The antibody fragment in this study covered a surface made mostly of loops, with a little helix, on extensin from the Rhizobium/Agrobacterium group. Charged, aromatic and aliphatic side chains lay close together there.

Target sequence: MKRLLRLLVIMAITGAVIFGWRWYTYVTNTETPYQEVGIDINSRMPGPLNRWGCDRLHATFANMLPPYGCQSVTDARQWR

Starting heavy and light variable domains: VH: EVQLVESGGVLVKPGGSLKLSCAASGFPVSGYDISWVRQTPEKRLEWVATIKRLGGSIYYTDDVKGRFTVSRDNARNNLFLQMSHLRSEDTGIYYCSRDSGGGTLRFWGRGTTLTVSS VL: DIQMTQSPTSLSVSVGETVTITCRISENDYDDLAWYQQKEGKSPQLLVYASHLLEDGVPSRFSGSGSGTQYSLKINSLQSEDFGNYYCQHSDGDSITFGGGTKVEIK

A model of the two together, with the target as the first chain:
């Protein structure tokens, strides 16, 4: 029981680090806001992280249409 | 692997009706904006309609408003273009295409040919 | 209403020449213009997005540039596989506009 619980926790932590790093490298990238894996991860982030990620992307790509997960609810052409 | 396969294109007489299908695989059709684009015999590309992701709005080019309707079957991962009052000017190859978040059509199907002629 | 003009309508060129295709847009608040290549009998394929970024697998002899109302696709040292039709495309988030197309054919 305790051994299985430790293994599950380790796998969860490893997964979180991998996805967290992938997310961070996406929202701070300077090449494009339209990376599909990054979009998927950022769209699923909790509200504060999603907002921070979208703010970073908006600052970098000010003259581009917002990617999915960063679009205003009332107007998809606007950043949230 | 993302794939889009259009079907249902045939010869139809003017004034007729037809329903085109777009079978998608490798992604949920509700998760992305999907567009219908047609190519005329003169090789011009014309945007027809876009269904926005999730429960989103549907936008049509002015020429087809009131005649064409886009619908989506999320359970079967299909998109449909219902066309009525067809004209000879509707003749062409119809593609469905998936957007990746910026209005760019990254994935295209092979197309299905509609001919509207007497 | 977005007005979009693509030029030239056609080009007759030899392998190894440099080709430039231009796309003029009446207004564009976003630097998000795409270029597509269509070879005979095939679906269009994305070449350039965000006005200047190459799609994966596209040779480096292709380049996109421009901003505001004027954009260009340049093909350096054209190869035999580059013959076909080219289209520019703009989206305002709700609707999509294509240029009229440019046929690039062998001289």
């Amino acid at each position: 029981m305790k051994r299985l619980l430790r293994l599950l926790v380790i796998m969860a932590i490893t997964g979180a680090v991998i996805f967290g790093w992938r997310w961070y490298t996406y929202v701070t990238n300077t090449e494009t806001p339209y990376q599909e894996v990054g979009i998927d991860i950022n769209s699923r982030m909790p509200g504060p992280l999603n907002r921070w990620g979208c703010d970073r992307l908006h600052a970098t790509f000010a003259n581009m249409l917002p990617p999915y997960g960063c679009q205003s609810v009332t107007d998809a052409r606007q950043w949230r | 692997e993302v794939q889009l396969v259009e079907s249902g294109g045939v010869l139809v007489k003017p004034g007729g009706s037809l329903k085109l299908s777009c079978a998608a695989s490798g992604f949920p059709v509700s998760g992305y904006d999907i567009s219908w684009v047609r190519q005329t015999p003169e090789k011009r590309l014309e945007w027809v309609a876009t269904i926005k992701r999730l429960g989103g709005s549907i936008y049509y080019t002015d020429d087809v408003k009131g005649r064409f309707t886009v619908s989506r079957d999320n359970a079967r991962n299909n998109l449909f273009l219902q066309m009525s009052h067809l004209r000879s000017e509707d003749t062409g190859i119809y593609y469905c295409s998936r957007d990746s978040g910026g209005g760019t059509l990254r994935f295209w199907g092979r197309g299905t040919t509609l001919t509207v002629s007497s | 209403d977005i007005q979009m003009t693509q030029s030239p309508t056609s080009l007759s060129v030899s392998v190894g020449e440099t080709v430039t295709i231009t796309c003029r847009i009446s207004e564009n608040d976003y630097d998000d213009l795409a270029w597509y290549q269509q070879k005979e009998g095939k679906s269009p394929q994305l070449l350039v997005y965000a006005s200047h970024l190459l799609e994966d697998g596209v040779p480096s002899r292709f380049s996109g540039s421009g901003s505001g109302t004027q954009y260009s696709l340049k093909i350096n040292s054209l190869q035999s596989e580059d013959f076909g039709n080219y289209y520019c495309q703009h989206s305002d988030g709700d609707s999509i506009t294509f240029g009229g197309g440019t046929k690039v054919e062998i001289k």

The structures and effects on binding described here were computed, so they are plausible estimates and not measurements. Residues are numbered sequentially along each chain, without a standard antibody scheme, and the antibody's are marked heavy or light.

In the starting model, heavy Tyr32, Asp33 and Arg53 gathered around target Tyr68, while heavy Arg98 and Ser100 engaged Glu36 in a target helix. The light chain met target Glu31, Thr32, Tyr34, Asn63 to Leu65, and Arg77. Each round modified the running best, initially this design, and was compared with it.

## Round 1

Heavy glycine 103 to glutamate, together with light aspartate 32 to asparagine, made predicted binding much stronger. In CDR-H3, the heavy chain's third binding loop, the glycine had made no lasting contact. Glu103 lay against target Leu65 and formed a salt bridge, a pairing of opposite charges, with target Arg77. Light residue 32 exchanged a hydrogen bond to target Tyr34 for packing on Leu65.

Elsewhere, heavy Leu54 reached target Val73 and Ala76, and heavy Arg106 bonded to the target's Tyr34 backbone, while light Asp94 lost its bridge to Arg77. Glutamate's length and charge plausibly suited the neighboring leucine and arginine, though neither swap was tested alone. Both entered the running best.

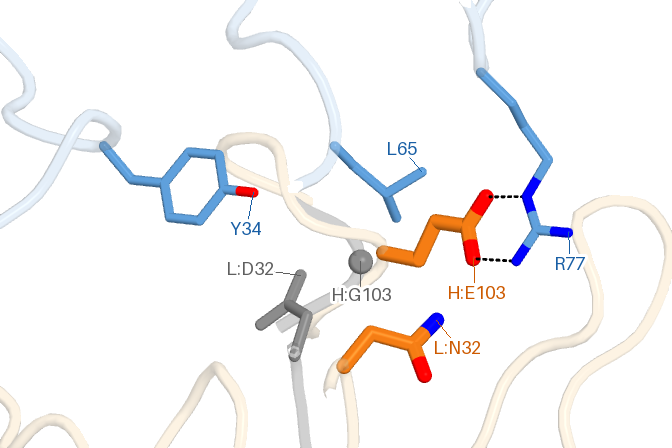
Heavy glycine 103 to glutamate and light aspartate 32 to asparagine, with old side chains gray, new ones orange, and target Tyr34, Leu65 and Arg77 blue. These views use one predicted model apiece and draw its polar contacts as dashes; the text counts only contacts that most of the models share.

## Round 2

With heavy lysine 52 to arginine and light aspartate 94 to asparagine, the design ranked far worse. Lys52, in CDR-H2, had no stable contact, and the arginine only grazed target Ala76. Light residue 94 held no target residue in either form. Heavy Arg106 lost its bond to the target's Tyr34 backbone, but the contacts left so large a drop mostly unexplained.

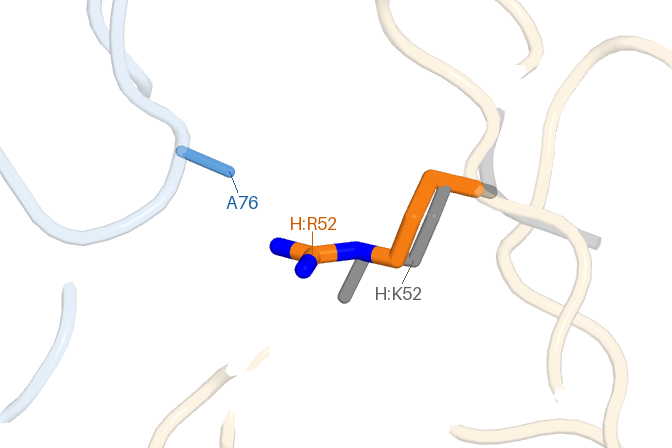
Heavy lysine 52 to arginine beside target Ala76.

## Round 3

Predicted affinity rose after three swaps: heavy serine 100 to glycine, light aspartate 29 to glutamate, and light aspartate 94 to asparagine. Heavy residue 100 gave up its hydrogen bond to target Glu36 and now just brushed Tyr34, Glu36, Ile39 and Tyr68. Light Glu29, one carbon longer than the aspartate in CDR-L1, made a new salt bridge to target Arg77. Light Asn94 again had no steady partner.

Heavy Asp99 also settled against target Tyr68, and heavy Leu54 added target Thr74 and Asp75. Glycine may have let the loop sit closer while glutamate supplied reach. All three swaps were carried forward, giving the running best used in the following round.

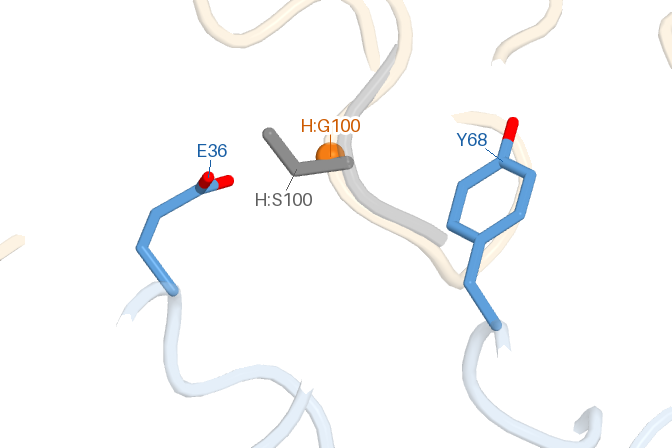
Heavy serine 100 to glycine near target Glu36 and Tyr68.

## Round 4

Light leucine 53 to asparagine and light aspartate 92 to tyrosine lowered predicted affinity sharply. Leu53, in CDR-L2, had rested on target Thr32, and Asp92, in CDR-L3, had made a backbone hydrogen bond with target Arg77. The variant could not be placed reliably, so its new contacts were unknown. Losing a nonpolar contact or crowding the arginine with a ring could each have contributed.

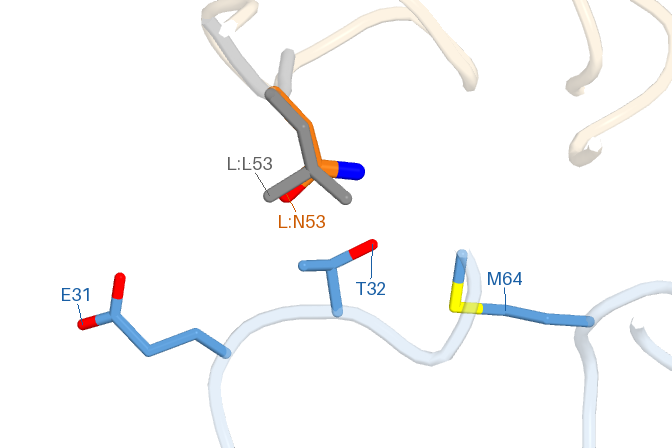
Light leucine 53 to asparagine, laid onto the earlier pose, near target Glu31, Thr32 and Met64.

## Round 5

The variant with heavy proline 28 to threonine, light asparagine 32 to aspartate and light leucine 53 to asparagine ranked worse. Heavy residue 28 stayed out of steady contact. Light Asp32 traded packing on target Leu65 for a salt bridge to Arg77, and light Asn53 left target Thr32, only skimming Glu31 and Met64. Heavy Leu54 and Arg106 also lost contacts. Another bridge to the arginine apparently could not make up for these losses.

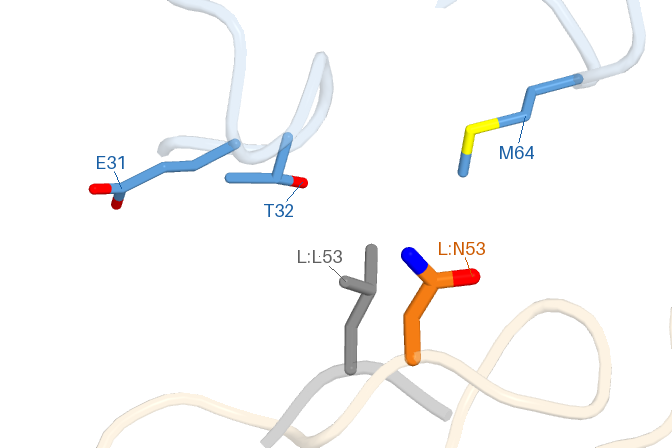
Light leucine 53 to asparagine with target Glu31, Thr32 and Met64.

## Round 6

Heavy arginine 98 to glutamine, heavy phenylalanine 107 to tyrosine and light glutamate 29 to aspartate gave much weaker predicted binding. Arg98 had bridged to target Glu36, Phe107 had packed against that same residue, and Glu29 had bridged to target Arg77. No dependable binding geometry emerged. Neutralizing one charge and shortening another probably endangered both bridges at once.

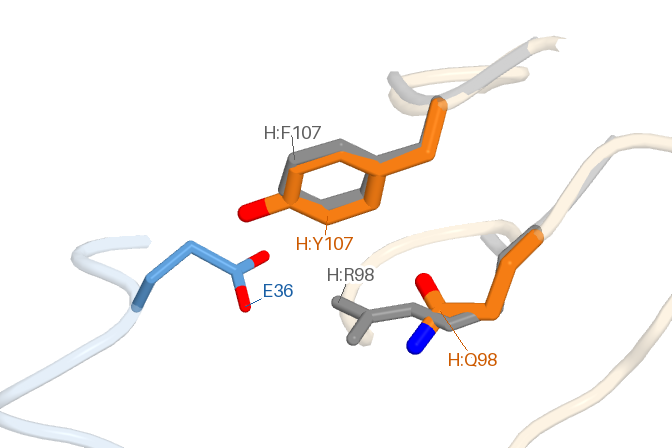
Heavy phenylalanine 107 to tyrosine and arginine 98 to glutamine, laid onto the earlier pose, around target Glu36.

## Round 7

After heavy glycine 102 to arginine and light tyrosine 49 to lysine, the antibody was predicted to bind far more weakly. Gly102 had lightly touched target Tyr34 and Leu65, perhaps leaving little room for arginine. Tyr49, a framework residue, had hydrogen-bonded to target Thr32 and packed on Thr32 and Tyr34, a double role that flexible lysine would struggle to fill. The variant's position on the target was uncertain.

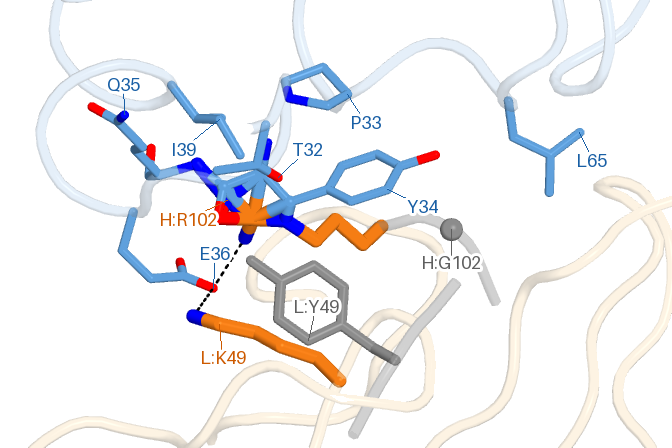
Heavy glycine 102 to arginine and light tyrosine 49 to lysine amid target Thr32 to Glu36, Ile39 and Leu65.

## Round 8

Predicted affinity fell steeply with heavy glycine 101 to proline and light tyrosine 30 to asparagine. Gly101 had skimmed target Tyr34 and Tyr68, whereas the proline packed on Tyr34. Light Tyr30 had spanned target Leu65 and Arg77, but the smaller asparagine kept only Leu65.

The antibody shifted. It gained light-chain hydrogen bonds, but heavy Tyr32 and Asp33 let go of target Tyr68, and heavy Arg53 lost its bond to target Gln71. A stiffer loop or the missing ring could have caused the move.

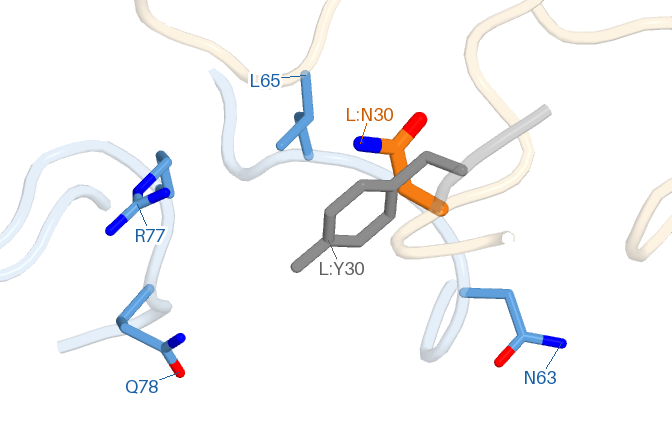
Light tyrosine 30 to asparagine near target Asn63, Leu65, Arg77 and Gln78.

## Round 9

Heavy leucine 54 to tyrosine, paired with light tyrosine 30 to leucine, ranked far below the running best. Heavy residue 54 left the target's Val73 to Ala76 loop for Tyr68, and light Leu30 retained target Leu65 without Arg77. The antibody again moved and lost the same three heavy-chain contacts, suggesting that the light Tyr30 ring helped fix its orientation.

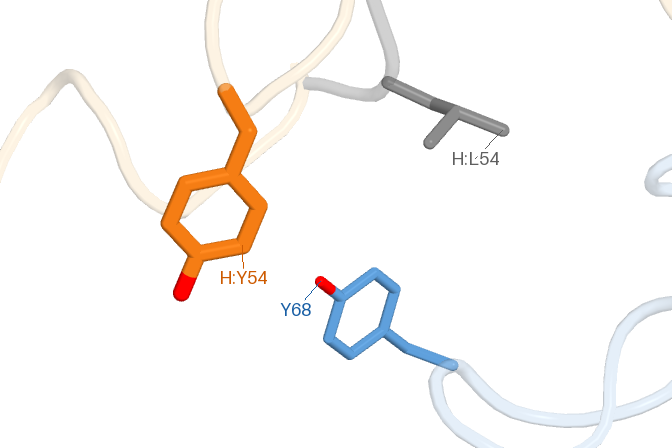
Heavy leucine 54 to tyrosine near target Tyr68, with the old binder laid onto the new pose.

## Round 10

Heavy leucine 54 to phenylalanine and heavy glycine 100 to valine weakened predicted binding. Phe54 found no lasting partner in place of target Val73 to Ala76. Val100 packed on target Glu36 and Ile39 more fully than glycine had, but heavy Asp99 lost target Tyr68 and heavy Arg106 lost its bridge to Glu36. The added bulk may have displaced these neighbors.

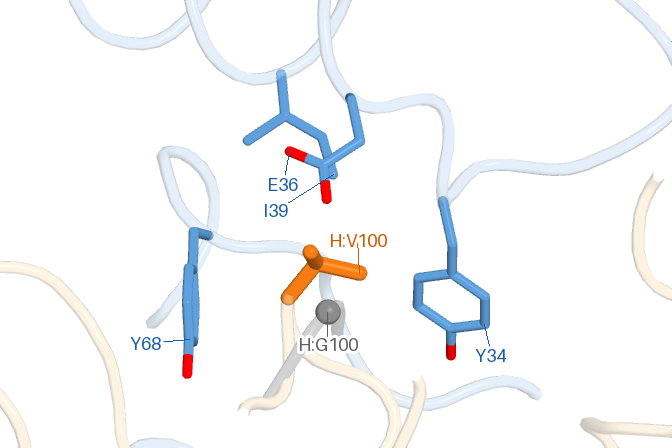
Heavy glycine 100 to valine among target Tyr34, Glu36, Ile39 and Tyr68.

## Round 11

Combining heavy glycine 100 to serine, light asparagine 32 to tyrosine and light tyrosine 49 to serine produced a large fall in predicted affinity. Ser100 did not recover its original hydrogen bond to target Glu36. Light Tyr32 packed on target Tyr34 instead of Leu65, and light Ser49 lost hold of target Thr32 and Tyr34. The antibody changed position, so a ring at light 32 seemed a poor substitute for the one at 49.

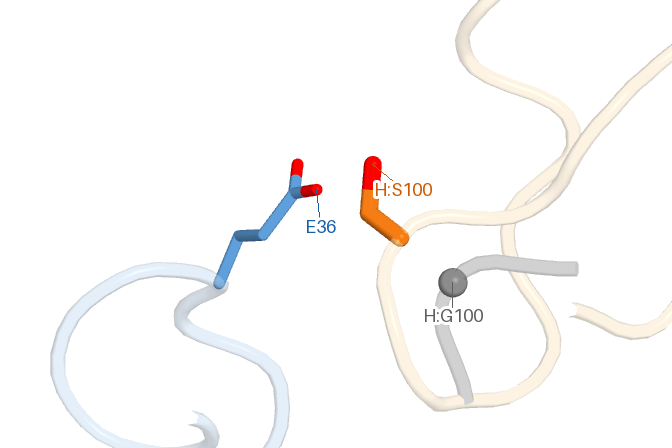
Heavy glycine 100 to serine beside target Glu36.

## Round 12

The design carrying heavy glycine 101 to tyrosine, heavy arginine 106 to isoleucine and light leucine 53 to phenylalanine ranked much worse. Arg106 had bonded to the target's Tyr34 backbone while packing and pairing with Glu36, and isoleucine could supply neither polar interaction. The new rings replaced smaller residues beside target Tyr34, Tyr68 and Thr32. Crowding was possible, but the modelled complex was too uncertain to show it.

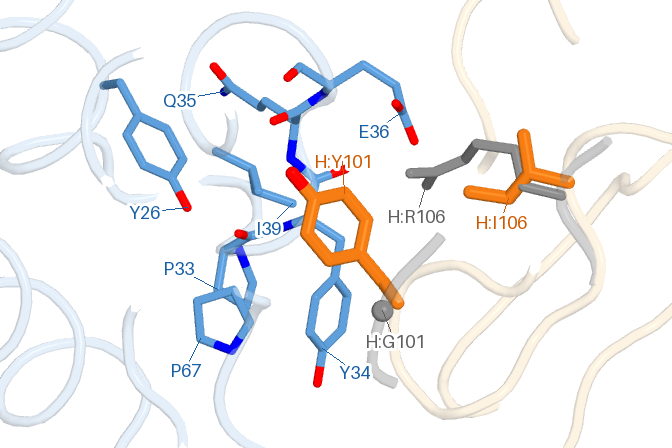
Heavy glycine 101 to tyrosine and arginine 106 to isoleucine, laid onto the earlier pose, near target Tyr34, Glu36 and Ile39.

## Round 13

Predicted binding was far weaker with heavy leucine 54 to isoleucine, light glutamate 29 to glutamine and light tyrosine 30 to glycine. Ile54 left the target's Val73 to Ala76 loop and merely grazed Tyr68. Neutral Gln29 lost the bridge to target Arg77, and Gly30 gave up Leu65 and Arg77 for a faint touch on target Asn63. The antibody shifted and shed the same heavy-chain contacts as in rounds 8 and 9, which had also removed light Tyr30.

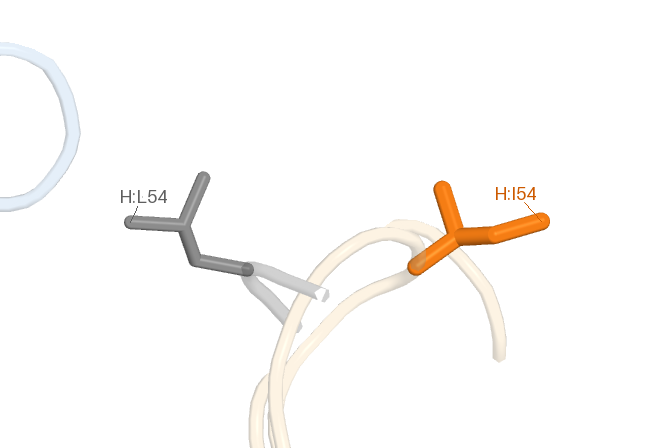
Heavy leucine 54 to isoleucine, with the old binder laid onto the new pose and no target residue near enough to draw.

## Round 14

Heavy glycine 100 to tyrosine, light glutamate 29 to glutamine and light glycine 93 to aspartate sent predicted affinity far down. Tyr100 packed on all four target residues that glycine had brushed. However, Gln29 lost target Arg77, which Asp93, like the glycine before it, hardly reached. Light Asp92 gained a bridge to that arginine, while heavy Leu54 lost target Val73 to Asp75. Filling one space may have cost the fit elsewhere.

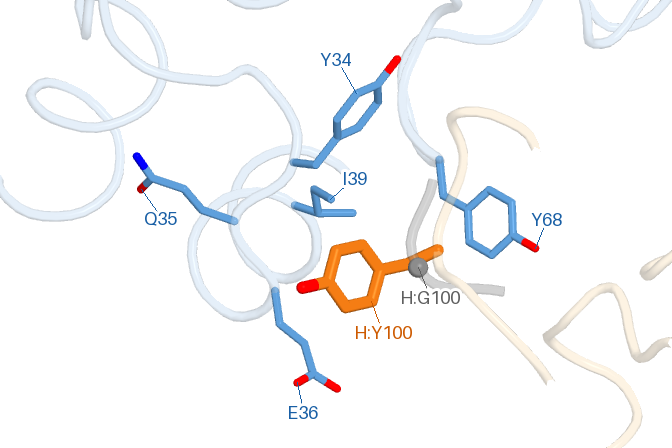
Heavy glycine 100 to tyrosine against target Tyr34, Gln35, Glu36, Ile39 and Tyr68.

## Round 15

With heavy arginine 106 to aspartate, heavy phenylalanine 107 to leucine and light tyrosine 49 to arginine, the antibody ranked far worse. Both heavy residues had contacted target Glu36, which an aspartate would be expected to repel. The light swap removed the ring lying on target Thr32 and Tyr34. No trustworthy arrangement was found to distinguish these effects.

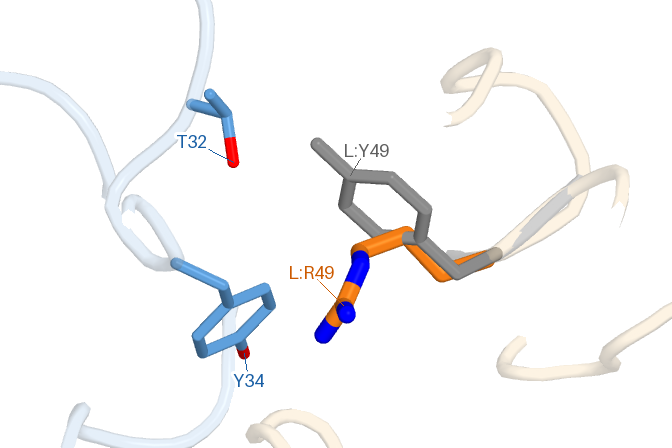
Light tyrosine 49 to arginine, laid onto the earlier pose, by target Thr32 and Tyr34.

## Round 16

Heavy leucine 54 to tyrosine and light aspartate 92 to glutamate left the design predicted to bind much more weakly. Tyr54 lost the target's Val73 to Ala76 loop, as every replacement for this leucine had. Glu92 replaced a backbone hydrogen bond to target Arg77 with marginal contact. The bridges from light Glu29 to Arg77 and from heavy Arg106 to target Glu36 also vanished. A longer acid was therefore no guarantee of better pairing.

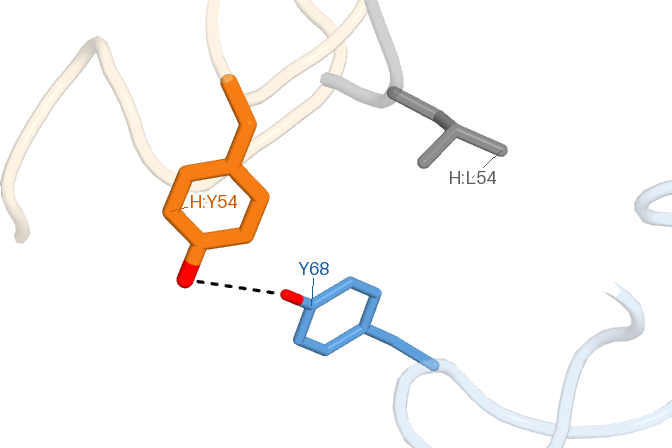
Heavy leucine 54 to tyrosine near target Tyr68, with the old binder laid onto the new pose.

## Round 17

A steep drop in predicted affinity followed heavy arginine 98 to serine and heavy glycine 102 to isoleucine. Serine could not reproduce the salt bridge to target Glu36, and branched isoleucine may have crowded target Tyr34 and Leu65. As with the earlier swaps at either position, the antibody had no clear placement.

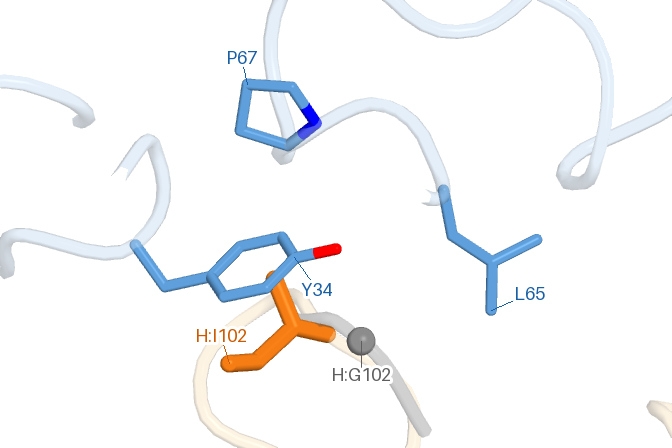
Heavy glycine 102 to isoleucine, laid onto the earlier pose, near target Tyr34, Leu65 and Pro67.

## Round 18

Heavy tyrosine 32 to isoleucine with heavy arginine 106 to threonine ranked far lower than the running best. The first swap removed a CDR-H1 ring from target Tyr68, and the second removed the long, charged side chain serving target Tyr34 and Glu36. The resulting complex was unreliable, perhaps because two separate footholds had been disturbed together.

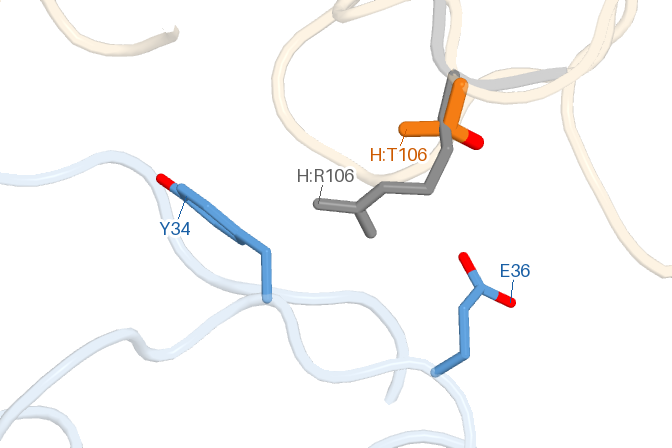
Heavy arginine 106 to threonine, laid onto the earlier pose, near target Tyr34 and Glu36.

## What the predictions favored

The best design overall came from round 3. It ranked far better than the start, had a confidently predicted interface, and carried five new residues: heavy Gly100 and Glu103, and light Glu29, Asn32 and Asn94.

Final sequences: VH: EVQLVESGGVLVKPGGSLKLSCAASGFPVSGYDISWVRQTPEKRLEWVATIKRLGGSIYYTDDVKGRFTVSRDNARNNLFLQMSHLRSEDTGIYYCSRDGGGETLRFWGRGTTLTVSS VL: DIQMTQSPTSLSVSVGETVTITCRISENEYDNLAWYQQKEGKSPQLLVYASHLLEDGVPSRFSGSGSGTQYSLKINSLQSEDFGNYYCQHSDGNSITFGGGTKVEIK

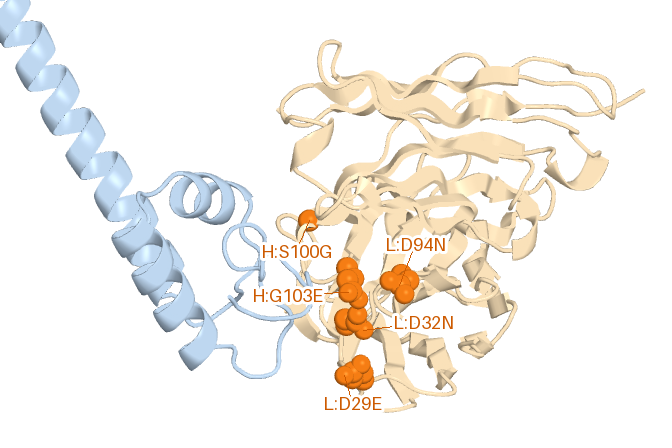
The final complex, with the target pale blue, the binder pale orange, and side chains differing from the start as orange spheres.

Because swaps always came in groups, preferences at single positions remained inferences. The predictions favored opposite charges at two sites: heavy Arg98 and Arg106 for target Glu36, supported by heavy Phe107, and glutamates at heavy 103 and light 29 for target Arg77, alongside backbone hydrogen bonds involving light Ser91 and Asp92.

They also favored tyrosines at light 30 for target Leu65 and Arg77, at light 49 for target Thr32 and Tyr34, and at heavy 32 for target Tyr68, which heavy Asp33, Arg53 and Asp99 helped hold. Leucine appeared to suit light 53 against target Thr32 and heavy 54 against target Val73 to Ala76, while neutral light Asn32 lay on Leu65. The changes to avoid, by these predictions, were removing the paired charges or tyrosine rings, replacing either leucine, and adding side chains to the glycines at heavy 100 to 102, even where that created new contacts.